The target is a LytTR family DNA-binding domain-containing protein from Agathobacter sp.: MPYNDIMYIEKNGHDVILHTTSNVFVERISLNEISKRLPVFFIRAHKSYIVNINKVLSLRINELFLPNNVTIPVSRSYLTNIKKKLLEIAR

The starting design is a minibinder of 91 residues: MEEFFRLYERHMDARTRSEVAAITRDILRVFRDFQEENPEAFEGLGGEEAAEAVAAALEGFDPNDEEDYRRLAPAFDRLLLVMREVFRRLR

Modelled complex:
């Protein structure tokens, strides 16, 4: 599966849900464990979410906006890194 | 170009919907000025339509109205996608 097709990854109990542009996939793995396998453009946004920074449209009032009307909350502890990454890719 | 990036960063730092709307108005002005100055970079991207969508979402904007805020988000995202491609062309 091409990593760049994944928009975000969501914790679901003992599984994660990988949300791609067209489909969803479920894998029995923790968010922390799958994080170790992911390319550097996957950034933790929340205890329950990892996001592909290349798919983020904008950050507004601690929420990330992605295609298909998807919004992802950003926890305070991750906000600085996400802003930094968004500025880097905008330039 | 640098004015756009400063406003983009301020937009990400906004804490209220009033701040989001005010900064978006500034971004729209800079976007339109940049389009007039660089028409070739905007060719085929729908920059005029993106700018009009943001202007419409800002018209009579009430920060306490959930529907007004909900309309602003996708309009701004559309404008950002255009600017992202413009900067890629000019790089």
């Amino acid at each position: 599966m091409p990593y760049n097709d994944i928009m975000y990854i969501e914790k679901n109990g003992h599984d994660v849900i990988l949300h791609t542009t067209s489909n969803v996939f479920v894998e029995r793995i923790s968010l922390n464990e799958i994080s170790k396998r992911l390319p550097v453009f996957f950034i933790r946004a929340h205890k329950s979410y990892i996001v592909n920074i290349n798919k983020v449209l904008s950050l507004r009032i601690n929420e990330l906006f992605l295609p298909n009307n998807v919004t992802i909350p950003v926890s305070r502890s991750y906000l600085t890194n996400i802003k930094k990454k968004l500025l880097e890719i905008a330039r | 170009m640098e004015e756009f990036f400063r406003l983009y960063e301020r937009h990400m730092d906004a804490r209220t919907r009033s701040e989001v709307a005010a900064i978006t108005r500034d971004i729209l002005r800079v976007f339109r000025d940049f389009q007039e100055e660089n028409p070739e970079a905007f060719e085929g991207l729908g920059g005029e339509e993106a700018a009009e969508a943001v202007a419409a979402a800002l018209e009579g904007f009430d920060p306490n109205d959930e529907e007004d805020y909900r309309r602003l988000a996708p309009a701004f995202d559309r404008l950002l996608l255009v600017m992202r491609e413009v900067f890629r062309r000019l790089r």

The target site combines a strand region, including Leu57, Leu59, Arg60 and Phe65, with a helix bearing Lys83, Leu86, Leu87 and Ala90. At the start, the binder's first helix lies mainly against that helix, its fourth meets the strands, and its second reaches target Ile61 in a loop. All structures and binding outcomes here are computed predictions, not laboratory measurements.

What happens on changing binder methionine 12 to lysine?

The substitution is predicted to weaken binding greatly. Met12, in the first helix, nestles among target Leu59, Lys83, Leu86 and Leu87, whereas the mutant cannot be placed reliably. A positive charge probably suits neither the leucines nor the neighbouring lysine.

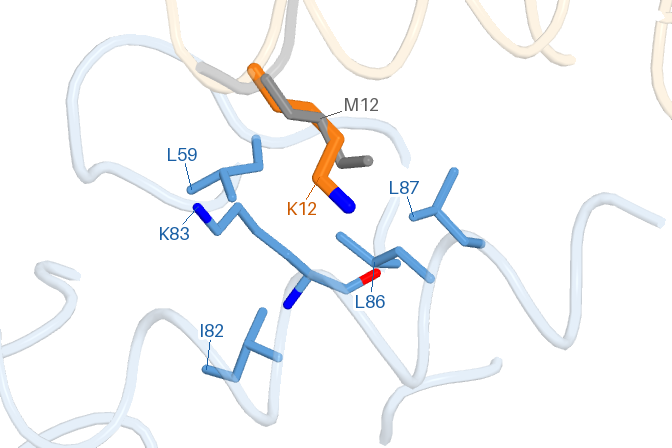
Methionine 12 (gray) to lysine (orange), overlaid on the earlier pose, with target Leu59, Ile82, Lys83, Leu86 and Leu87 in blue. Here and below, any dashes link polar atoms that lie close in one sampled model; the text goes by what most predictions agree on, which may be fewer bonds.

What about shortening binder glutamate 2 to aspartate?

Predicted binding stays about the same. The first helix loses its salt bridge to target Arg91, while the binder's own Arg91 comes to rest against that residue. The bridge appears dispensable.

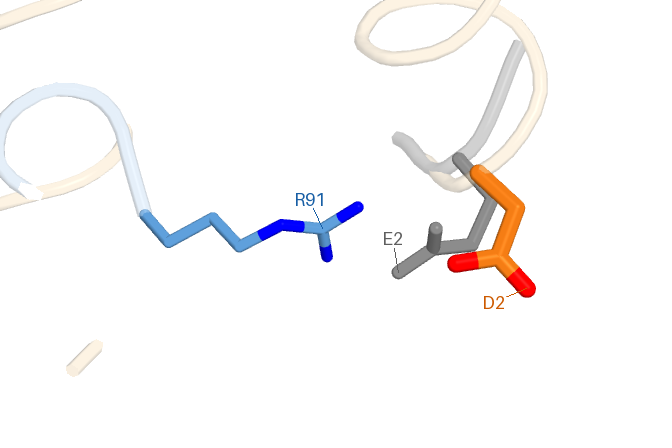
Glutamate 2 to aspartate, with target Arg91.

Does changing binder arginine 15 to lysine matter?

No real change in binding is predicted. Either positive side chain only grazes target Ile61 from a loop, though binder Arg84 loses its hydrogen bond to the backbone of target Leu57.

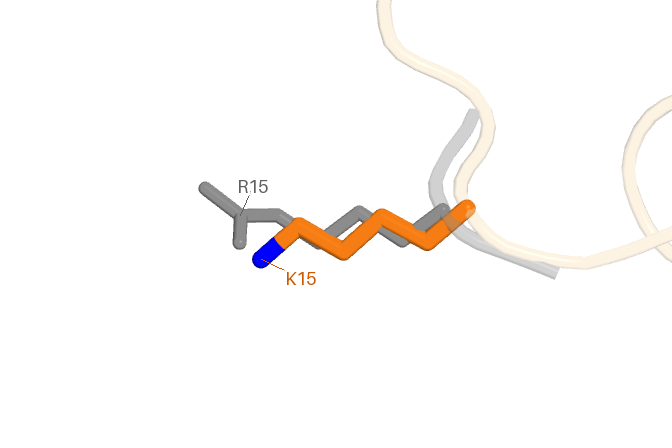
Arginine 15 to lysine, with no target residue close enough to draw.

How does binder valine 20 to methionine fare?

It leaves predicted binding much as it is. This second-helix position trades contact with target Ile61 for Arg60, which also gains a hydrogen bond from binder Tyr69. The gains may simply offset the loss.

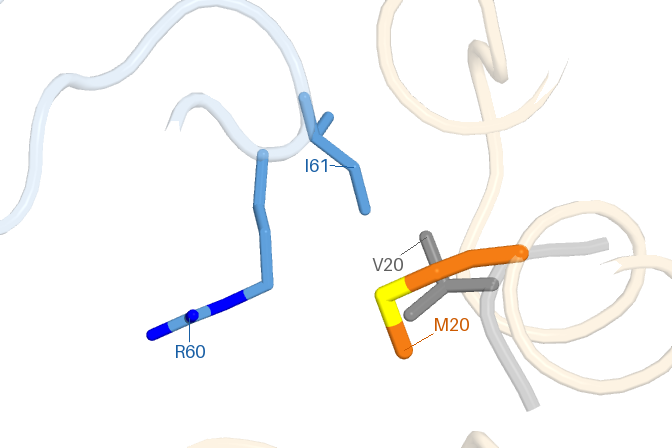
Valine 20 to methionine, with target Arg60 and Ile61.

What follows from changing binder aspartate 13 to tryptophan and alanine 14 to leucine?

The pair is predicted to weaken binding sharply, and no dependable arrangement of the complex emerges. Tryptophan removes the first-helix charge that pairs with target Lys83, and leucine enlarges a loop residue that skims target Ile61. Either substitution could be responsible.

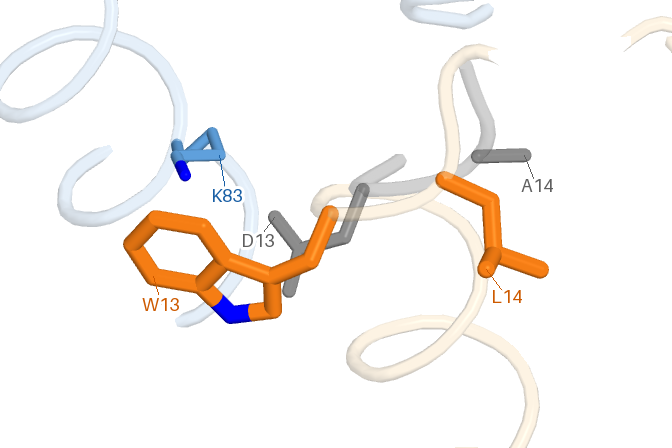
Aspartate 13 to tryptophan and alanine 14 to leucine, overlaid on the earlier pose, with target Lys83.

And binder alanine 73 to glutamine, in the fourth helix?

Binding is predicted to hold roughly steady. The longer side chain keeps contact with target Phe65 and also reaches Arg60. Further along the helix, however, binder Leu81 leaves target Leu57, and binder Arg84 loses its hydrogen bonds to the target backbone.

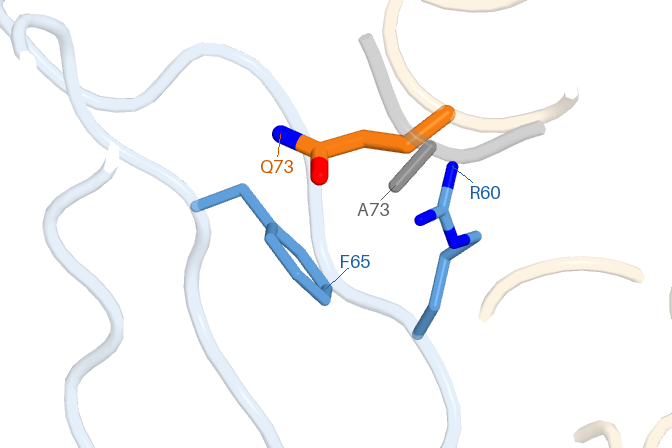
Alanine 73 to glutamine, with target Arg60 and Phe65.

What does changing binder leucine 80 to valine do?

It is predicted to weaken binding. Leu80 only brushes target Leu57 and Ser58, while valine makes no lasting contact, and binder Arg84 loses its hydrogen bond to target Leu57. Valine is shorter and less favourable in helices, so it may unsettle the fourth helix.

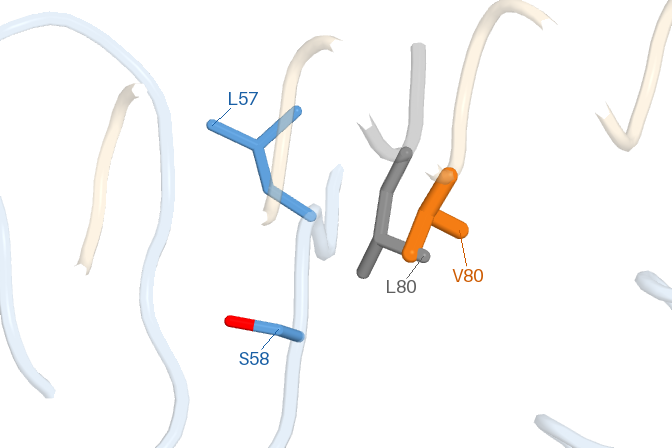
Leucine 80 to valine, with target Leu57 and Ser58.

How does the binder respond to histidine 11 to tryptophan plus arginine 17 to tryptophan?

Much weaker binding is predicted, with no trustworthy placement on the target. In the working design, His11 of the first helix rests on target Arg60, and Arg17 of the second lies at the fringe of target Ile61. The large rings may crowd this region, but their effects cannot be separated.

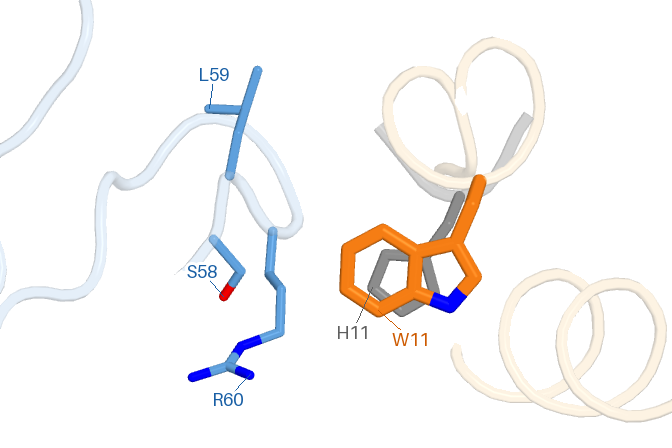
Histidine 11 to tryptophan, with target Ser58, Leu59 and Arg60.

What about binder histidine 11 to asparagine?

This is predicted to strengthen binding, and the mutant becomes the working design. Where histidine leans on target Arg60, the smaller asparagine only skims Leu59 and Arg60. Binder Val20, Tyr69 and Ala73 gain contacts with target Arg60, Phe65 and Leu57, respectively. Meanwhile, binder Asp77 gives up its polar bonds to target Ser58 and Arg60, and binder Leu81 leaves target Leu57. A small, neutral residue may let the whole interface settle differently.

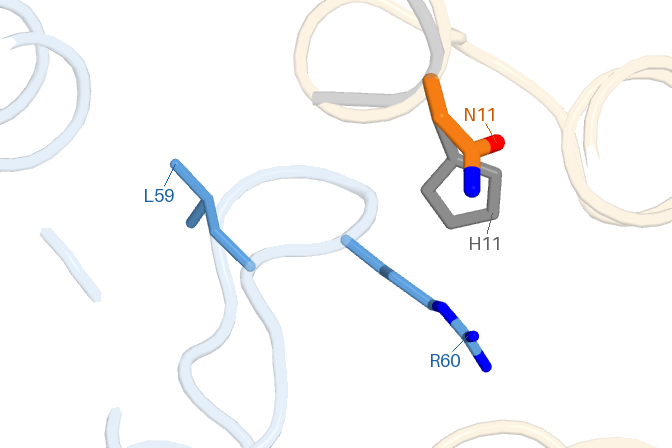
Histidine 11 to asparagine, with target Leu59 and Arg60.

With Asn11 in place, what comes of binder phenylalanine 5 to tyrosine and arginine 70 to tyrosine?

Together they are predicted to weaken binding. In the first helix, Tyr5 keeps the contacts with target Ala90 and Arg91 and adds a hydrogen bond to the Ala90 backbone. In the fourth, position 70 goes from grazing target Asn69 to engaging Glu63 and Phe65. Yet binder Ala73 and Pro74 both leave target Leu57, which may outweigh these gains.

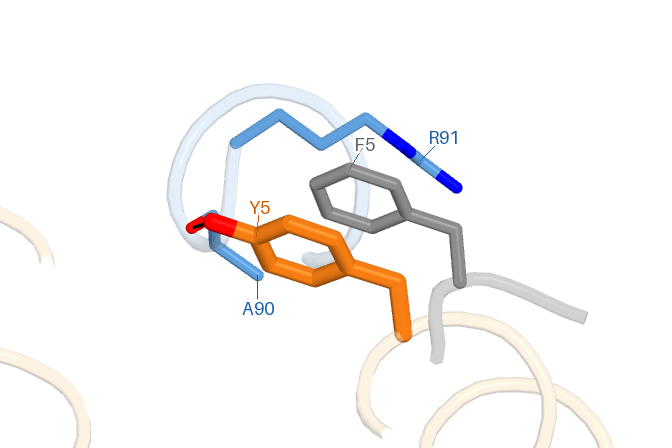
Phenylalanine 5 to tyrosine, with target Ala90 and Arg91.

How about binder asparagine 11 to glutamate with proline 74 to phenylalanine?

Predicted binding weakens. Glu11 sits more closely against target Arg60 than asparagine does, while position 74, in the fourth helix, switches from target Leu57 to Asn69. Binder Ala73 also loses target Leu57, and binder Arg84 loses target Ile89. The fourth helix seems to shift, though neither substitution can be blamed alone.

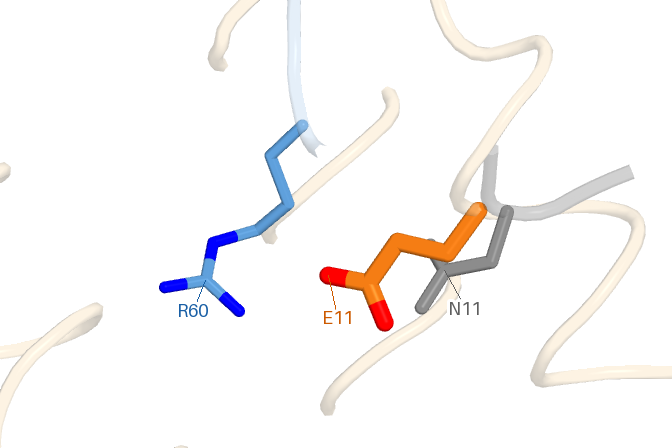
Asparagine 11 to glutamate, with target Arg60.

What is the effect of a charge reversal, binder arginine 70 to glutamate?

It is predicted to weaken binding severely. Arginine's faint contact with target Asn69 disappears, and binder Val20, Tyr69 and Ala73 lose the very contacts that arrive with Asn11. Although peripheral, Arg70 may help maintain that arrangement.

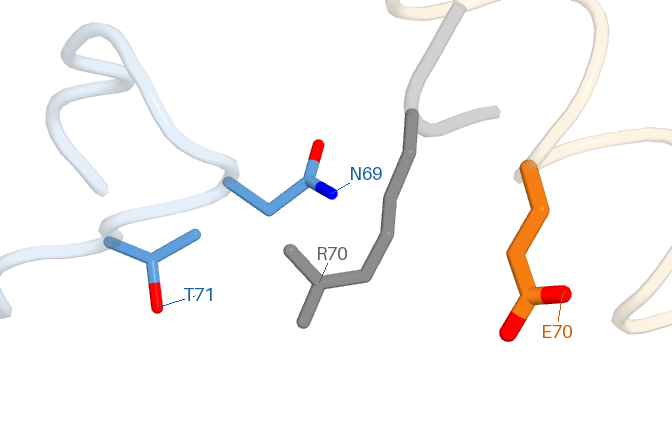
Arginine 70 to glutamate, with target Asn69 and Thr71.

And binder arginine 17 to serine?

Here too, binding is predicted to weaken greatly. Both residues only brush target Ile61, so their direct contacts do not explain the result. Elsewhere, binder Ala73 and Pro74 part from target Leu57 while binder Phe76 meets target Arg60, suggesting an indirect effect on the fourth helix.

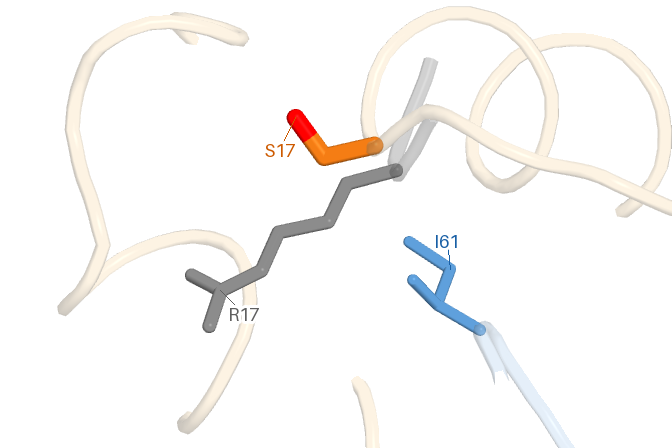
Arginine 17 to serine, with target Ile61.

Does binder valine 20 to phenylalanine make a difference?

Predicted binding is essentially unchanged. The ring keeps valine's contact with target Arg60 but loses Ile61. Binder Tyr69 picks up target Ile61 and a hydrogen bond to Arg60, perhaps compensating for reduced contact with target Leu57 and Phe65.

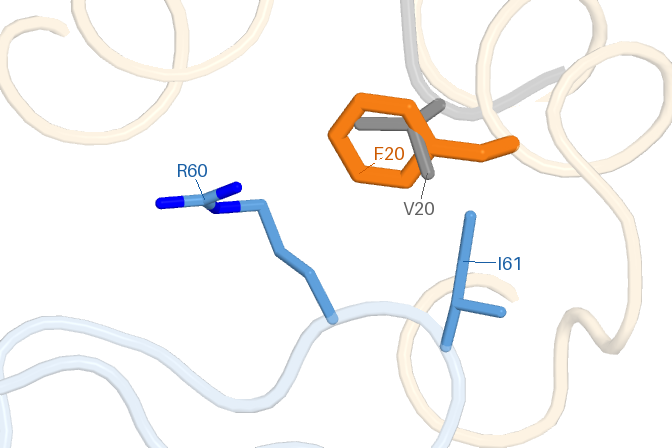
Valine 20 to phenylalanine, with target Arg60 and Ile61.

What if the binder combines alanine 14 to glycine with arginine 84 to glutamine?

The combination is predicted to weaken binding markedly, leaving the binder's position uncertain. In the working design, Arg84 of the fourth helix lies against target Ile89 and Ala90 and hydrogen-bonds to the Ile89 backbone, while Ala14 hardly reaches target Ile61. Glutamine's shorter reach, a loop loosened by glycine, or both could be the cause.

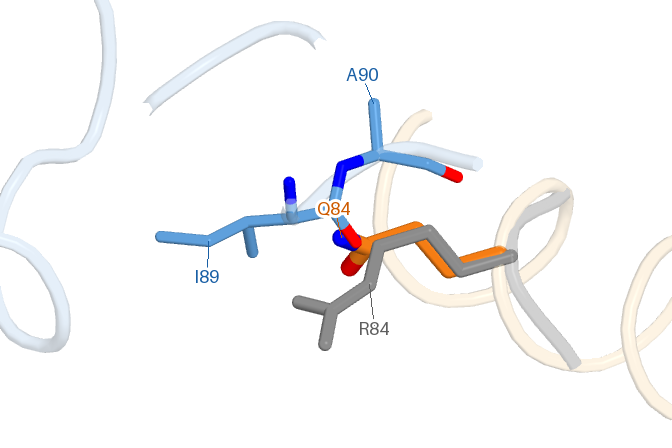
Arginine 84 to glutamine, overlaid on the earlier pose, with target Ile89 and Ala90.

What results from binder phenylalanine 5 to methionine with aspartate 77 to serine?

The pair is predicted to strengthen binding, and both substitutions enter the working design. Met5 retains contact with target Ala90 and Arg91 and adds Leu87. Ser77, in the fourth helix, lies against target Leu57 just as aspartate does. A flexible hydrophobic chain may fit the target helix better, and removing a charge beside leucine may also help, but neither substitution is tested alone.

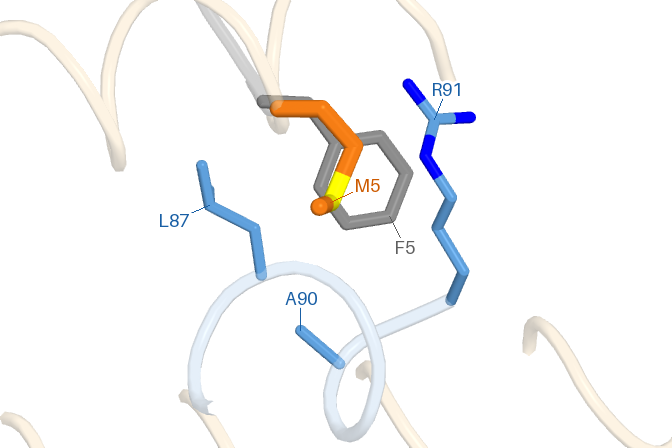
Phenylalanine 5 to methionine, with target Leu87, Ala90 and Arg91.

How does binder valine 20 to methionine fare in this background?

Now it is predicted to weaken binding, so valine stays. Methionine keeps target Arg60 but loses Ile61, and although binder Arg17 and Tyr69 take up that contact, binder Ala73 and Pro74 leave target Leu57. The same substitution is neutral in the starting design, so its effect appears to depend on the surrounding interface.

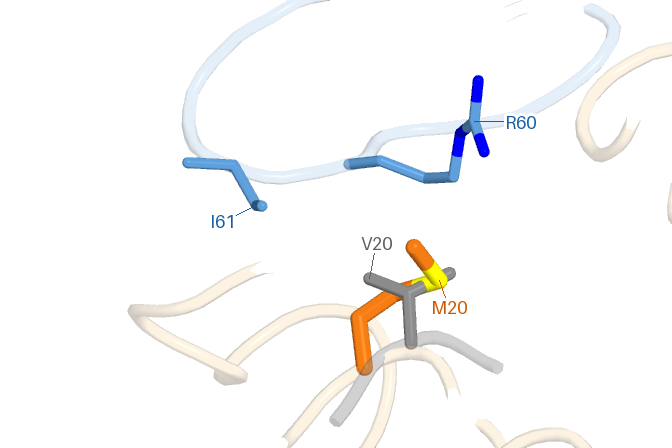
Valine 20 to methionine, with target Arg60 and Ile61.

The best design overall carries histidine 11 to asparagine, phenylalanine 5 to methionine and aspartate 77 to serine. Its interface is modelled with confidence, and it is predicted to bind far more strongly than the starting design. Its sequence is: MEEFMRLYERNMDARTRSEVAAITRDILRVFRDFQEENPEAFEGLGGEEAAEAVAAALEGFDPNDEEDYRRLAPAFSRLLLVMREVFRRLR

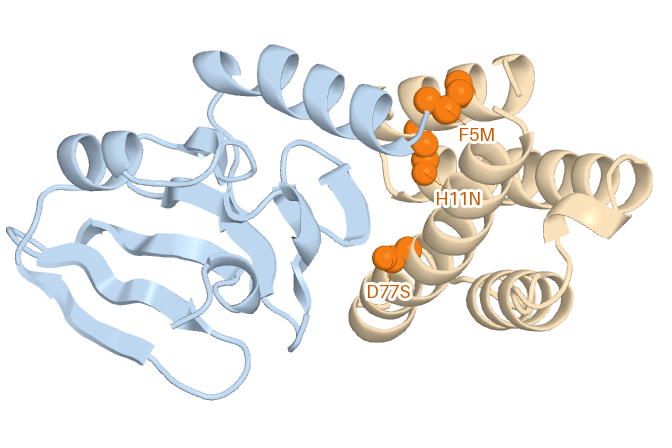
The final complex, with the target pale blue, the binder pale orange and side chains that differ from the start as orange spheres.

What, then, does this target want from a binder?

The predictions favour hydrophobic side chains against the target helix around Leu86, Leu87 and Ala90, supplied by binder Met5, Tyr8 and Met12. Beside them, the binder's acidic Glu9 and Asp13 pair with target Lys83. Over the strands, the favoured design sets compact, uncharged Ala73, Pro74 and Ser77 against target Leu57, Tyr69 against target Arg60 and Phe65, and Val20 against target Arg60 and Ile61. It has a small, neutral asparagine at binder position 11, and the long Arg84 reaches target Ile89 and Ala90.

The predictions argue against lysine at binder position 12, valine at 80, paired bulky substitutions around the end of the first helix, and replacing Arg17 or Arg70 merely because they look peripheral. New contacts elsewhere bring no predicted gain when they come at the cost of those that binder positions 73 and 74 make with target Leu57.